Mutational analysis of a minibinder against fission yeast BAG family molecular chaperone regulator 1A

Target sequence, from Schizosaccharomyces pombe: MSEKTSTVTIHYGNQRFPVAVNLNETLSELIDDLLETTEISEKKVKLFYAGKRLKDKKASLSKLGLKNHSKILCIRPHKQQRGSKEKDTVEPAPKAEAENPVFSRISGEIKAIDQYVDKELSPMYDNYVNKPSNDPKQKNKQKLMISELLLQQLLKLDGVDVLGSEKLRFERKQLVSKIQKMLDHVDQTSQEVAA

Starting binder, 94 residues: SEAILAALIRIKDNTEDLVEAMEEYEVPPEAVVEAIRLYFTLVALYSQIEGNEELRLKIGRIRFRIGQLVAEAEDEGDLSDEARETIAQFRGSQ

Backbone model:
């Protein structure tokens, strides 16, 4: 009955861990098996199958849609700062590139977008997150309007060619991060009533 | 139909979970490929419903976020032929 007759493969970084399973066992039991029998020591890994995050630890593997030879993506936490790459390491050190007329113009384009966000979009954003309309339809309209305007800025920034300049990549990345945080907060505000 | 909309929302949530995981965690090329395929599924499903501005914006933001992860994966190198083809298809759909 509870015989381990199937195999799933855990893709963990560059490693592949075949794990014997019974498809009637639970996700919780699979996670315990991973922690006991593989080099995977991090309990906070995230598992994905067929584009779905595997969350329900009480569900059987078969209910989650797993089959013999299923491929499970395992994404592990990364303790290093995301910015430990060459780009972020170099960008805190100022470069003389800021005096180049071409790089100066591109920096000006990034700064113009930043100024537009601060001058025109931030007040609209603040009104939504701090003083949303009491009318649900108007509140949703506010949300969609600021969300679209912020997304337009991300797309505009994505189109800025930084010409391999680490300084310009850093400037663009800083503004992208700022806008992404605003969008996250907009989403969080709309989802606060969800259980 | 209601069934298509429900599937669209589920796949959107799943795609956001995967993208968020890679933004917070490591960016394996296989996970980037999966995110791209989910994005194409979202586009295909969205084309089958009446306009929905909230979903359009969510899908547009998902595309932007995947684009950032694609650039990171390309910087890492060691992309398989499958990953290169999928990324090329993604970039060509802009």
């Amino acid at each position: 009955m509870s015989e381990k007759t199937s195999t799933v493969t855990i893709h963990y970084g560059n490693q592949r861990f075949p794990v014997a399973v019974n498809l009637n066992e639970t996700l919780s039991e699979l996670i315990d098996d991973l922690l006991e029998t593989t080099e995977i020591s991090e309990k906070k890994v995230k598992l994905f199958y067929a584009g779905k995050r595997l969350k329900d630890k009480k569900a059987s593997l078969s209910k989650l849609g797993l089959k013999n030879h299923s491929k499970i993506l395992c994404i592990r936490p990364h303790k290093q700062q995301r910015g430990s790459k060459e780009k972020d390491t170099v960008e805190p050190a100022p470069k003389a590139e800021a005096e180049n007329p071409v790089f100066s113009r591109i920096s000006g384009e990034i700064k113009a977008i930043d100024q537009y966000v601060d001058k025109e979009l931030s007040p609209m954003y603040d009104n939504y997150v701090n003083k949303p309309s009491n009318d649900p339809k108007q509140k949703n309209k506010q949300k969609l309007m600021i969300s679209e305007l912020l997304l337009q800025q991300l797309l505009k920034l994505d189109g800025v060619d930084v010409l391999g300049s680490e300084k310009l990549r850093f400037e663009r990345k800083q503004l992208v991060s700022k806008i992404q945080k605003m969008l996250d907060h907009v989403d969080q505000t709309s989802q606060e009533v969800a259980a | 139909s209601e069934a298509i909309l429900a599937a669209l929302i589920r796949i959107k949530d799943n795609t956001e979970d995967l993208v968020e995981a890679m933004e917070e965690y490591e960016v394996p090329p296989e996970a980037v490929v999966e995110a791209i395929r989910l994005y194409f599924t979202l586009v295909a499903l969205y084309s089958q419903i009446e306009g929905n501005e909230e979903l359009r914006l969510k899908i547009g933001r998902i595309r932007f976020r995947i684009g950032q992860l694609v650039a990171e994966a390309e910087d890492e190198g060691d992309l398989s032929d499958e990953a290169r083809e999928t990324i090329a298809q993604f970039r060509g759909s802009q």

The site has two parts. Binder helices 1 and 2 and their connecting loop face the target's strands, where Phe48, Leu73 and Ile75 lie among basic residues. Binder helix 3 faces the target's helices, where Leu144, Leu151, Leu154, Leu155 and Val176 are bordered by charges of both signs. All structures and binding outcomes here are computed predictions, not measurements. Each variant is made from, and compared with, the best design so far, called the working design.

1. E26D+F64Y alters binder loop residue Glu26, paired with target Arg76, and helix 3 residue Phe64, which rests on target Leu154, Asp158, Val176 and Gln180. The variant greatly underperforms in silico and is dropped. Both replacements keep these partners, so local contacts do not explain the decline, although binder Asp75 loses its salt bridge to target Arg169.

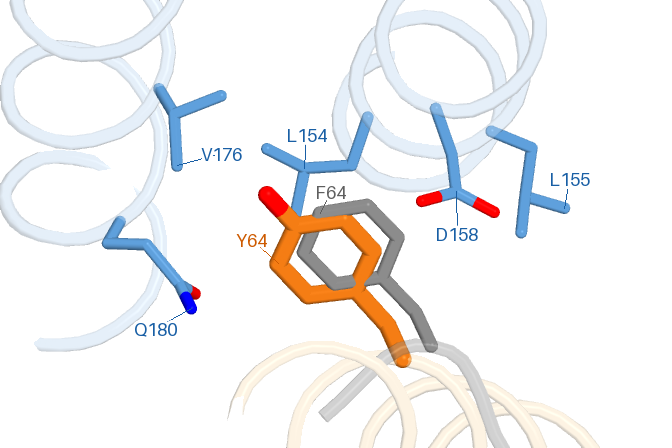
F64Y beside target Leu154, Asp158 and Val176, with the old side chain gray, the new one orange and target residues blue. Here and below, any dashes link polar atoms that lie close in one sampled model; some don't hold up in repeat predictions, and the text doesn't count them.

2. I66L+Q68E changes binder helix 3, where Ile66 has no lasting contact and Gln68 hydrogen-bonds to target Asp158. Predicted binding is essentially unchanged, and the starting design stays. Glu68 pairs with target Arg172 but lies near Asp158, so attraction and repulsion may cancel.

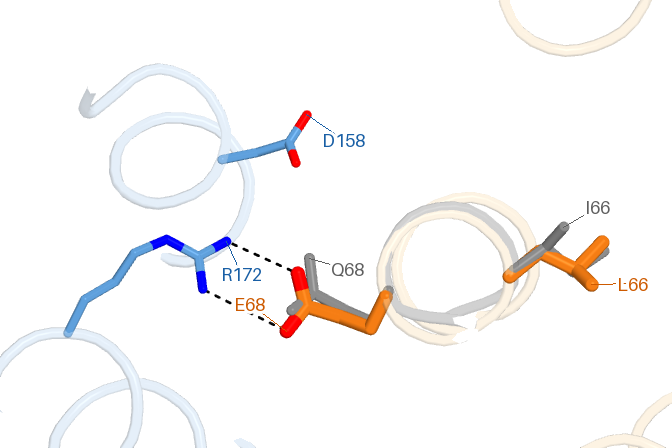
Q68E and I66L with target Asp158 and Arg172.

3. P28S+L38G+F64L+E72D replaces the binder's noncontacting loop residue Pro28, Leu38 in helix 2 (against target Gly51), Phe64, and Glu72 in helix 3 (paired with target Arg82 and Lys85). It is inferior by the score and is discarded. Leu64 meets target Leu151, Leu154, Leu155 and Asp158, while the other replacements make no steady contact. Lost contacts or a looser backbone could be responsible.

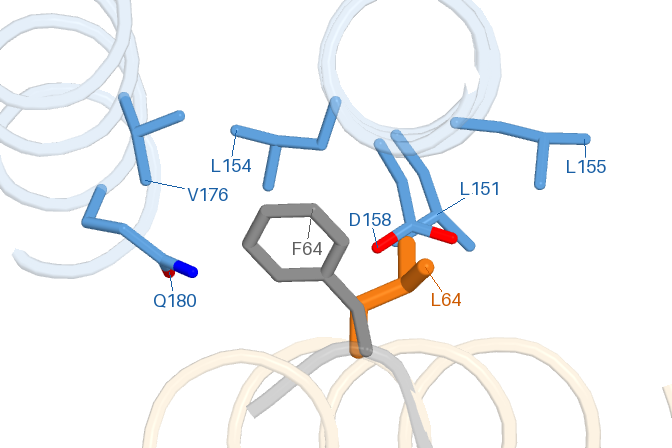
F64L among target Leu151, Leu154, Leu155 and Asp158.

4. In D17E+E30D+L38G+E53Q, the Leu38 mutation joins changes to binder Asp17 (helix 1, against target Arg53), Glu30 (helix 2, bonded to target His11 and Arg16) and Glu53 (helix 3, near target Glu148). The variant roughly ties in silico and is not kept. Glu17 pairs with target Arg53 and Lys55, Asp30 retains both partners, and Gln53 hydrogen-bonds to Glu148. Losing the Leu38 packing may offset these gains.

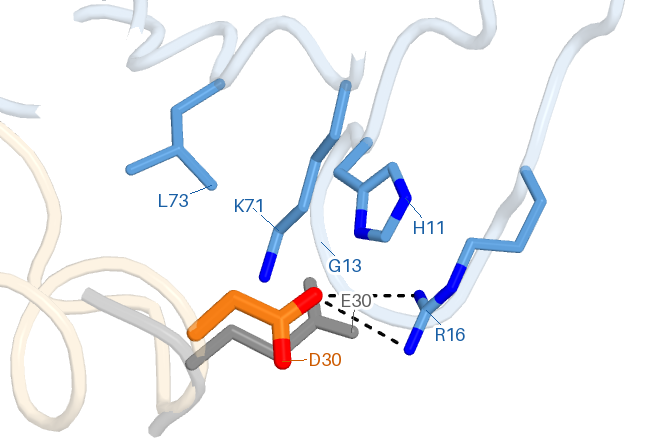
E30D with target His11 and Arg16.

5. F64L+Q68E+A71R+E76Q revisits binder Phe64 and Gln68, both touching target Asp158, and alters noncontacting Ala71 and Glu76, the partner of target Lys85. This helix 3 combination is predicted to boost binding and becomes the working design. Leu64 reaches target Leu151, Leu154 and Leu155, Glu68 pairs with target Arg172, Arg71 binds the side chain and backbone of Asp158, and Gln76 disengages. Since F64L and Q68E bring no gain in earlier combinations, Arg71 plausibly completes a charge network, though its effect is not isolated.

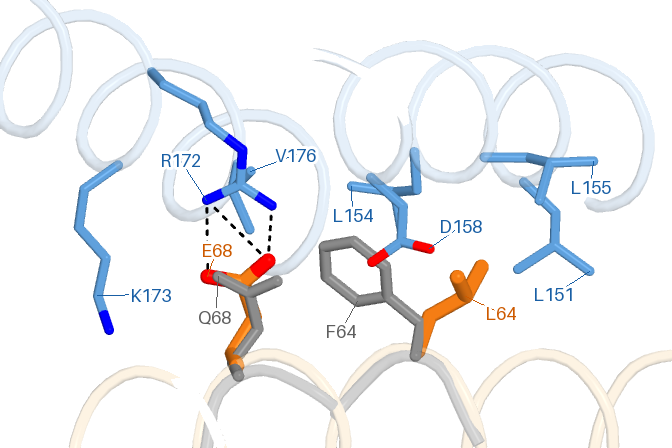
F64L and Q68E with target Leu151, Leu155, Asp158 and Arg172.

6. E24L+Y25Q+E26Y+L64R removes binder Glu24 (helix 1) and Glu26, paired with target Lys46 and Arg76 respectively; loop residue Tyr25, lying across target Lys46, Ile75, Arg76 and Pro77; and Leu64, on the target's leucines. The variant is far inferior by the score and is rejected. It cannot be placed reliably on the target, so its contacts are unknown. Removing salt bridges and aromatic packing while charging a hydrophobic contact could all contribute.

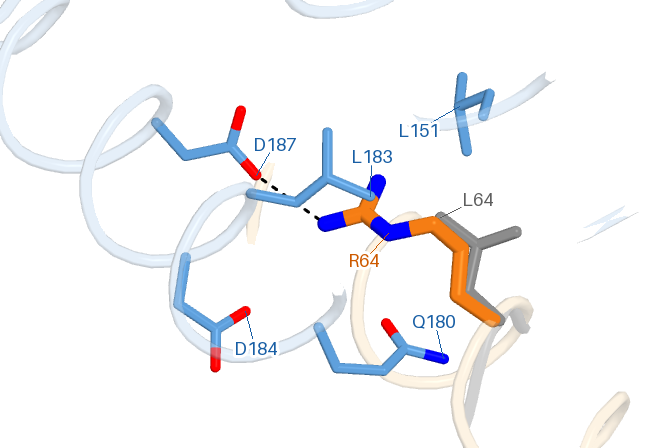
L64R, with the old binder overlaid on the new pose, near target Leu151, Gln180, Asp184 and Asp187.

7. G60L+E72D changes binder helix 3 residues Gly60 and Glu72, which only graze target Leu151 and Lys173, respectively. Predicted binding holds level, and neither mutation is retained. Leu60 contacts target Leu151 and Leu155, and Asp72 pairs with Lys173, yet these additions bring no evident benefit here.

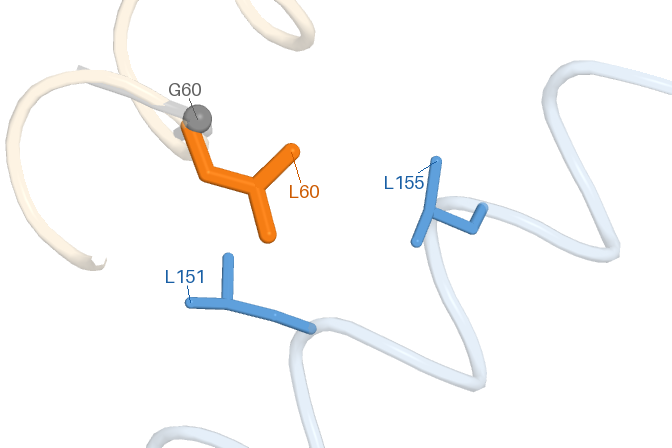
G60L with target Leu151 and Leu155.

8. V27D+E30D mutates binder Val27, a loop residue without steady target contact, and Glu30, bonded to target His11 and Arg16. The pair is predicted to diminish binding and is set aside. Asp30 keeps both bonds and Asp27 finds no partner, while binder Glu26 loses packing and a hydrogen bond with target Arg76. The new charge may disturb the loop.

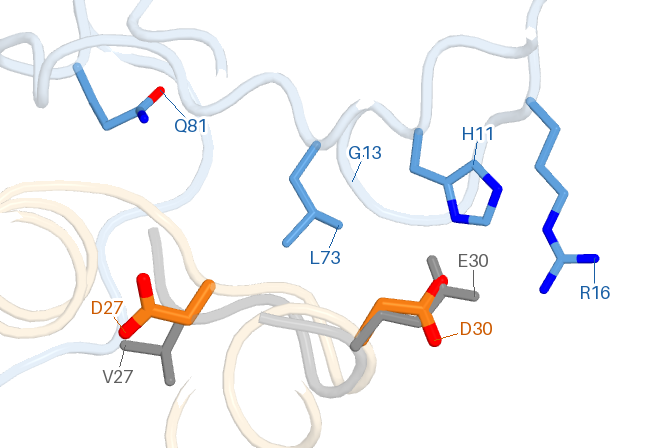
E30D and V27D with target His11, Arg16 and Leu73.

9. N14E+R56W+K58N+G60I replaces binder Asn14 (helix 1, against target Lys52), Arg56 and Lys58 (helix 3, paired with target Glu148 and Asp187), and Gly60. It is comparable by the score, leaving the working design in place. Glu14 still touches Lys52 and Ile60 reaches target Leu155, perhaps compensating for the lost salt bridges.

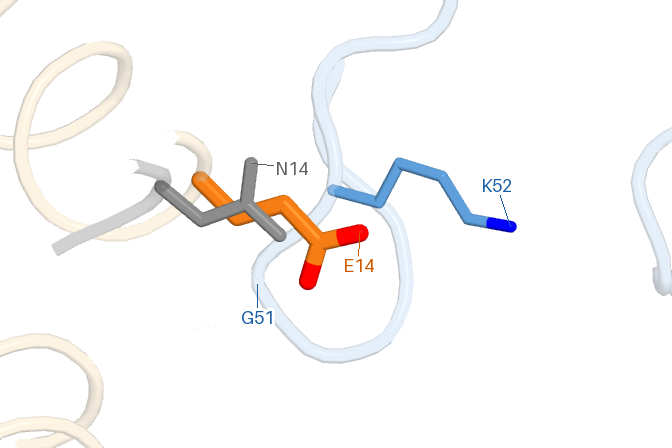
N14E with target Gly51 and Lys52.

10. N14R+D17E+E72D+D75E alters binder Asn14 (against target Lys52), Asp17 (brushing target Phe48, Arg53 and Lys55), Glu72 (brushing target Lys173) and Asp75 (helix 3, paired with target Arg169). The variant outperforms in silico, and all four mutations carry forward. Glu17 forms salt bridges with Arg53 and Lys55, Asp72 pairs with Lys173, Glu75 adds packing against Arg169, and Arg14 stays on Lys52. Better-matched acid lengths may help collectively, although E72D brings no gain in variant 7.

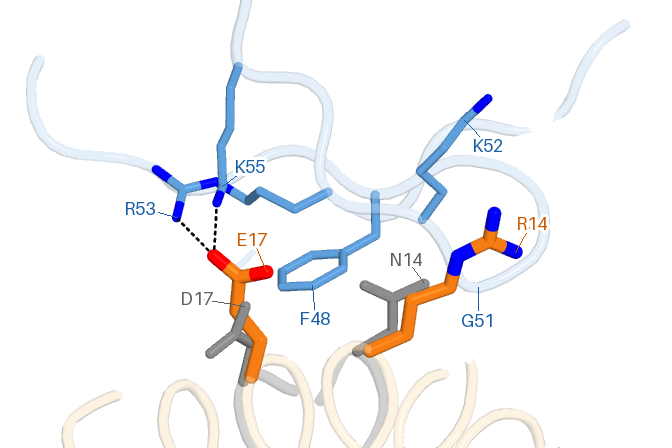
D17E and N14R with target Lys52, Arg53 and Lys55.

11. R14N+E30D+G51D+A73V changes binder Arg14 (on target Lys52), Glu30 (on target His11 and Arg16), and the binder's noncontacting Gly51 and Ala73. Computed binding scarcely moves, and the variant is not adopted. Asn14 only skims the target, Asp30 preserves its bonds, and the others remain unengaged, suggesting that Arg14 is dispensable.

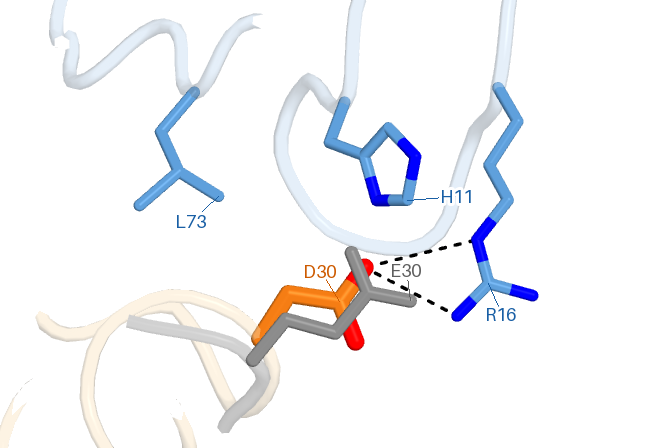
E30D beside target His11, Arg16 and Leu73.

12. L18I+E26M+E30L+E68W replaces binder Leu18 (helix 1, on target Phe48) and three glutamates, paired in turn with target Arg76, with Arg16, and with Arg172 and Lys173. It is predicted to diminish binding sharply and is discarded. Ile18 keeps Phe48, while Met26 meets target Gly13, Leu30 target Leu73, and Trp68 target Leu157 and Val176, among others. The glutamates' salt bridges vanish, as do those of binder Glu17, and nonpolar packing apparently cannot replace them.

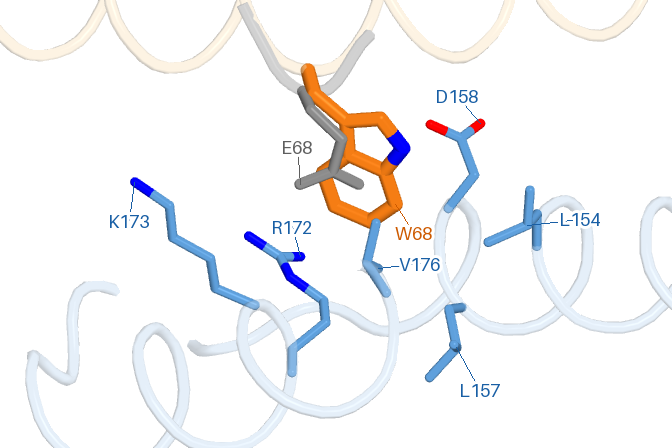
E68W with target Leu157, Asp158, Arg172 and Val176.

13. E30D+G67R shortens binder Glu30, the partner of target His11 and Arg16, and replaces noncontacting Gly67 in helix 3. The variant is on par in silico and is not carried forward. Asp30 holds its bonds and Arg67 pairs with target Asp158, possibly redundantly, since binder Arg71 already does so.

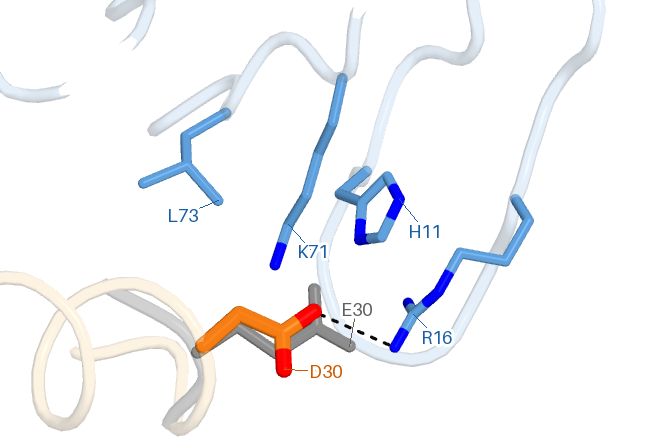
E30D near target His11, Arg16, Lys71 and Leu73.

14. Y25I+R56E mutates binder Tyr25, which spans target Lys46, Ile75, Arg76 and Pro77, and Arg56, paired with target Glu148. Predicted binding is similar, so the working design stands. Ile25 touches target Phe48, Glu56 has no steady partner, and the binder shifts position, which may absorb the losses.

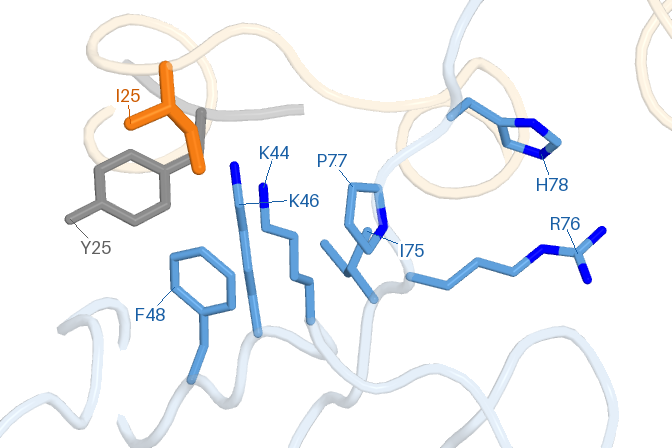
Y25I with target Lys46, Phe48, Ile75 and Pro77.

15. G60L+R84L changes binder Gly60, in marginal contact with target Leu151, and Arg84, a helix 4 residue without steady contact. The variant is superior by the score and becomes the working design. Leu60 covers target Leu151 and Leu155, and binder Leu57 gains Leu151 as binder Leu64 loses it. Fuller hydrophobic packing may help, but G60L gives no gain in variant 7, so the changed background or the noncontacting Leu84 may matter too.

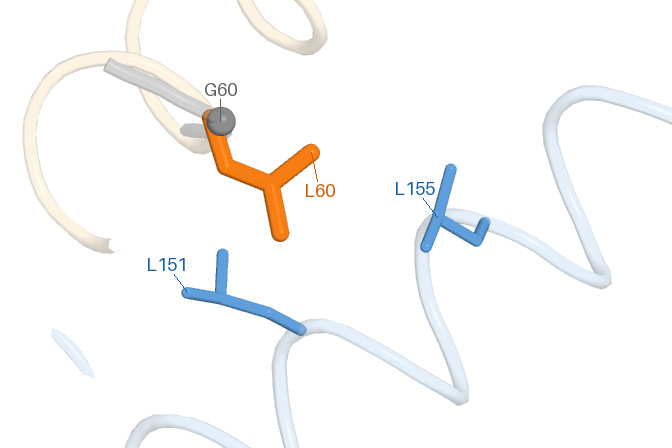
G60L beside target Leu151 and Leu155.

16. L18Y+A21W+M22Y+D72W puts aromatics at binder helix 1 residues Leu18 and Ala21 (on target Phe48) and Met22 (grazing target Ile75), and at Asp72 (paired with target Lys173). Predicted binding stays about level, and the mutations are not kept. Tyr18 and Trp21 spread over the target's strands, while Tyr22 and Trp72 reach target Arg82. Lost salt bridges to target Lys46 and Lys173 may cancel the added packing.

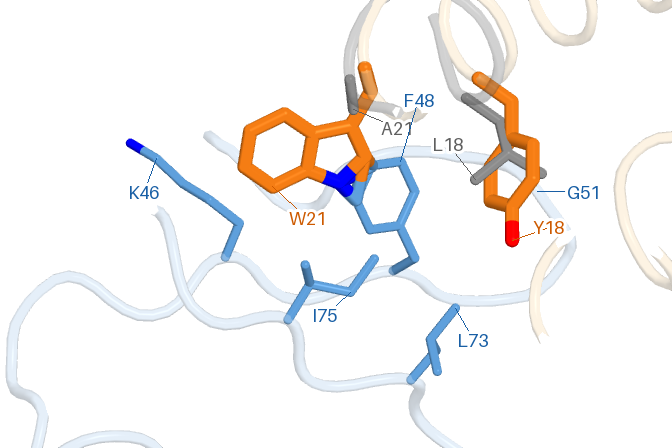
A21W and L18Y with target Lys46, Phe48, Leu73 and Ile75.

The best design overall is variant 15, carrying N14R+D17E+G60L+F64L+Q68E+A71R+E72D+D75E+E76Q+R84L. It far outperforms the starting binder in silico, and its interface is predicted with confidence.

Final sequence: SEAILAALIRIKDRTEELVEAMEEYEVPPEAVVEAIRLYFTLVALYSQIEGNEELRLKILRIRLRIGELVRDAEEQGDLSDEALETIAQFRGSQ

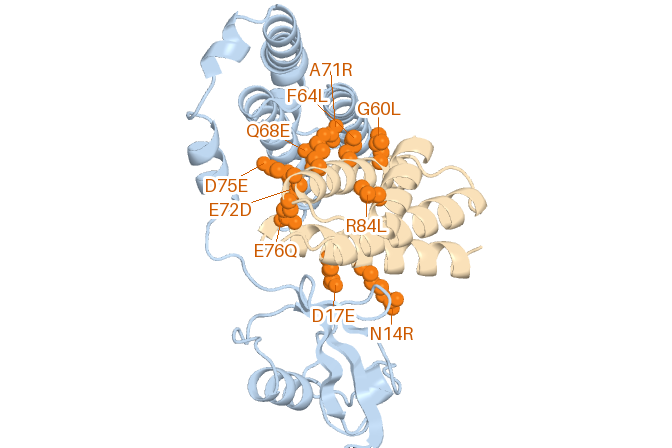
The final complex, with the target pale blue, the binder pale orange and side chains that differ from the start as orange spheres.

On the target's helices, the predictions favor an aliphatic core with matched charges around it. Binder Leu57, Leu60 and Leu64 cover the leucine patch, and binder Arg61, never varied, engages target Gln180, Asp184 and Asp187. Binder Arg71 pairs with target Asp158, while acids at binder positions 68, 72 and 75 meet target Arg172, Lys173 and Arg169.

On and around the strands, the predictions favor acids at binder positions 17, 24, 26 and 30, facing target Lys55, Lys46, Arg76 and Arg16, with aspartate apparently tolerated at 30. Modest nonpolar side chains at binder positions 18 and 21 suffice against target Phe48, and positions 14 and 56 appear permissive. The changes to avoid, each seen only in combination, are removing several interface acids together, shortening binder Glu26, placing aspartate at 27, and putting tyrosine or arginine at 64. Extra bulk or contacts do not by themselves ensure better predicted binding.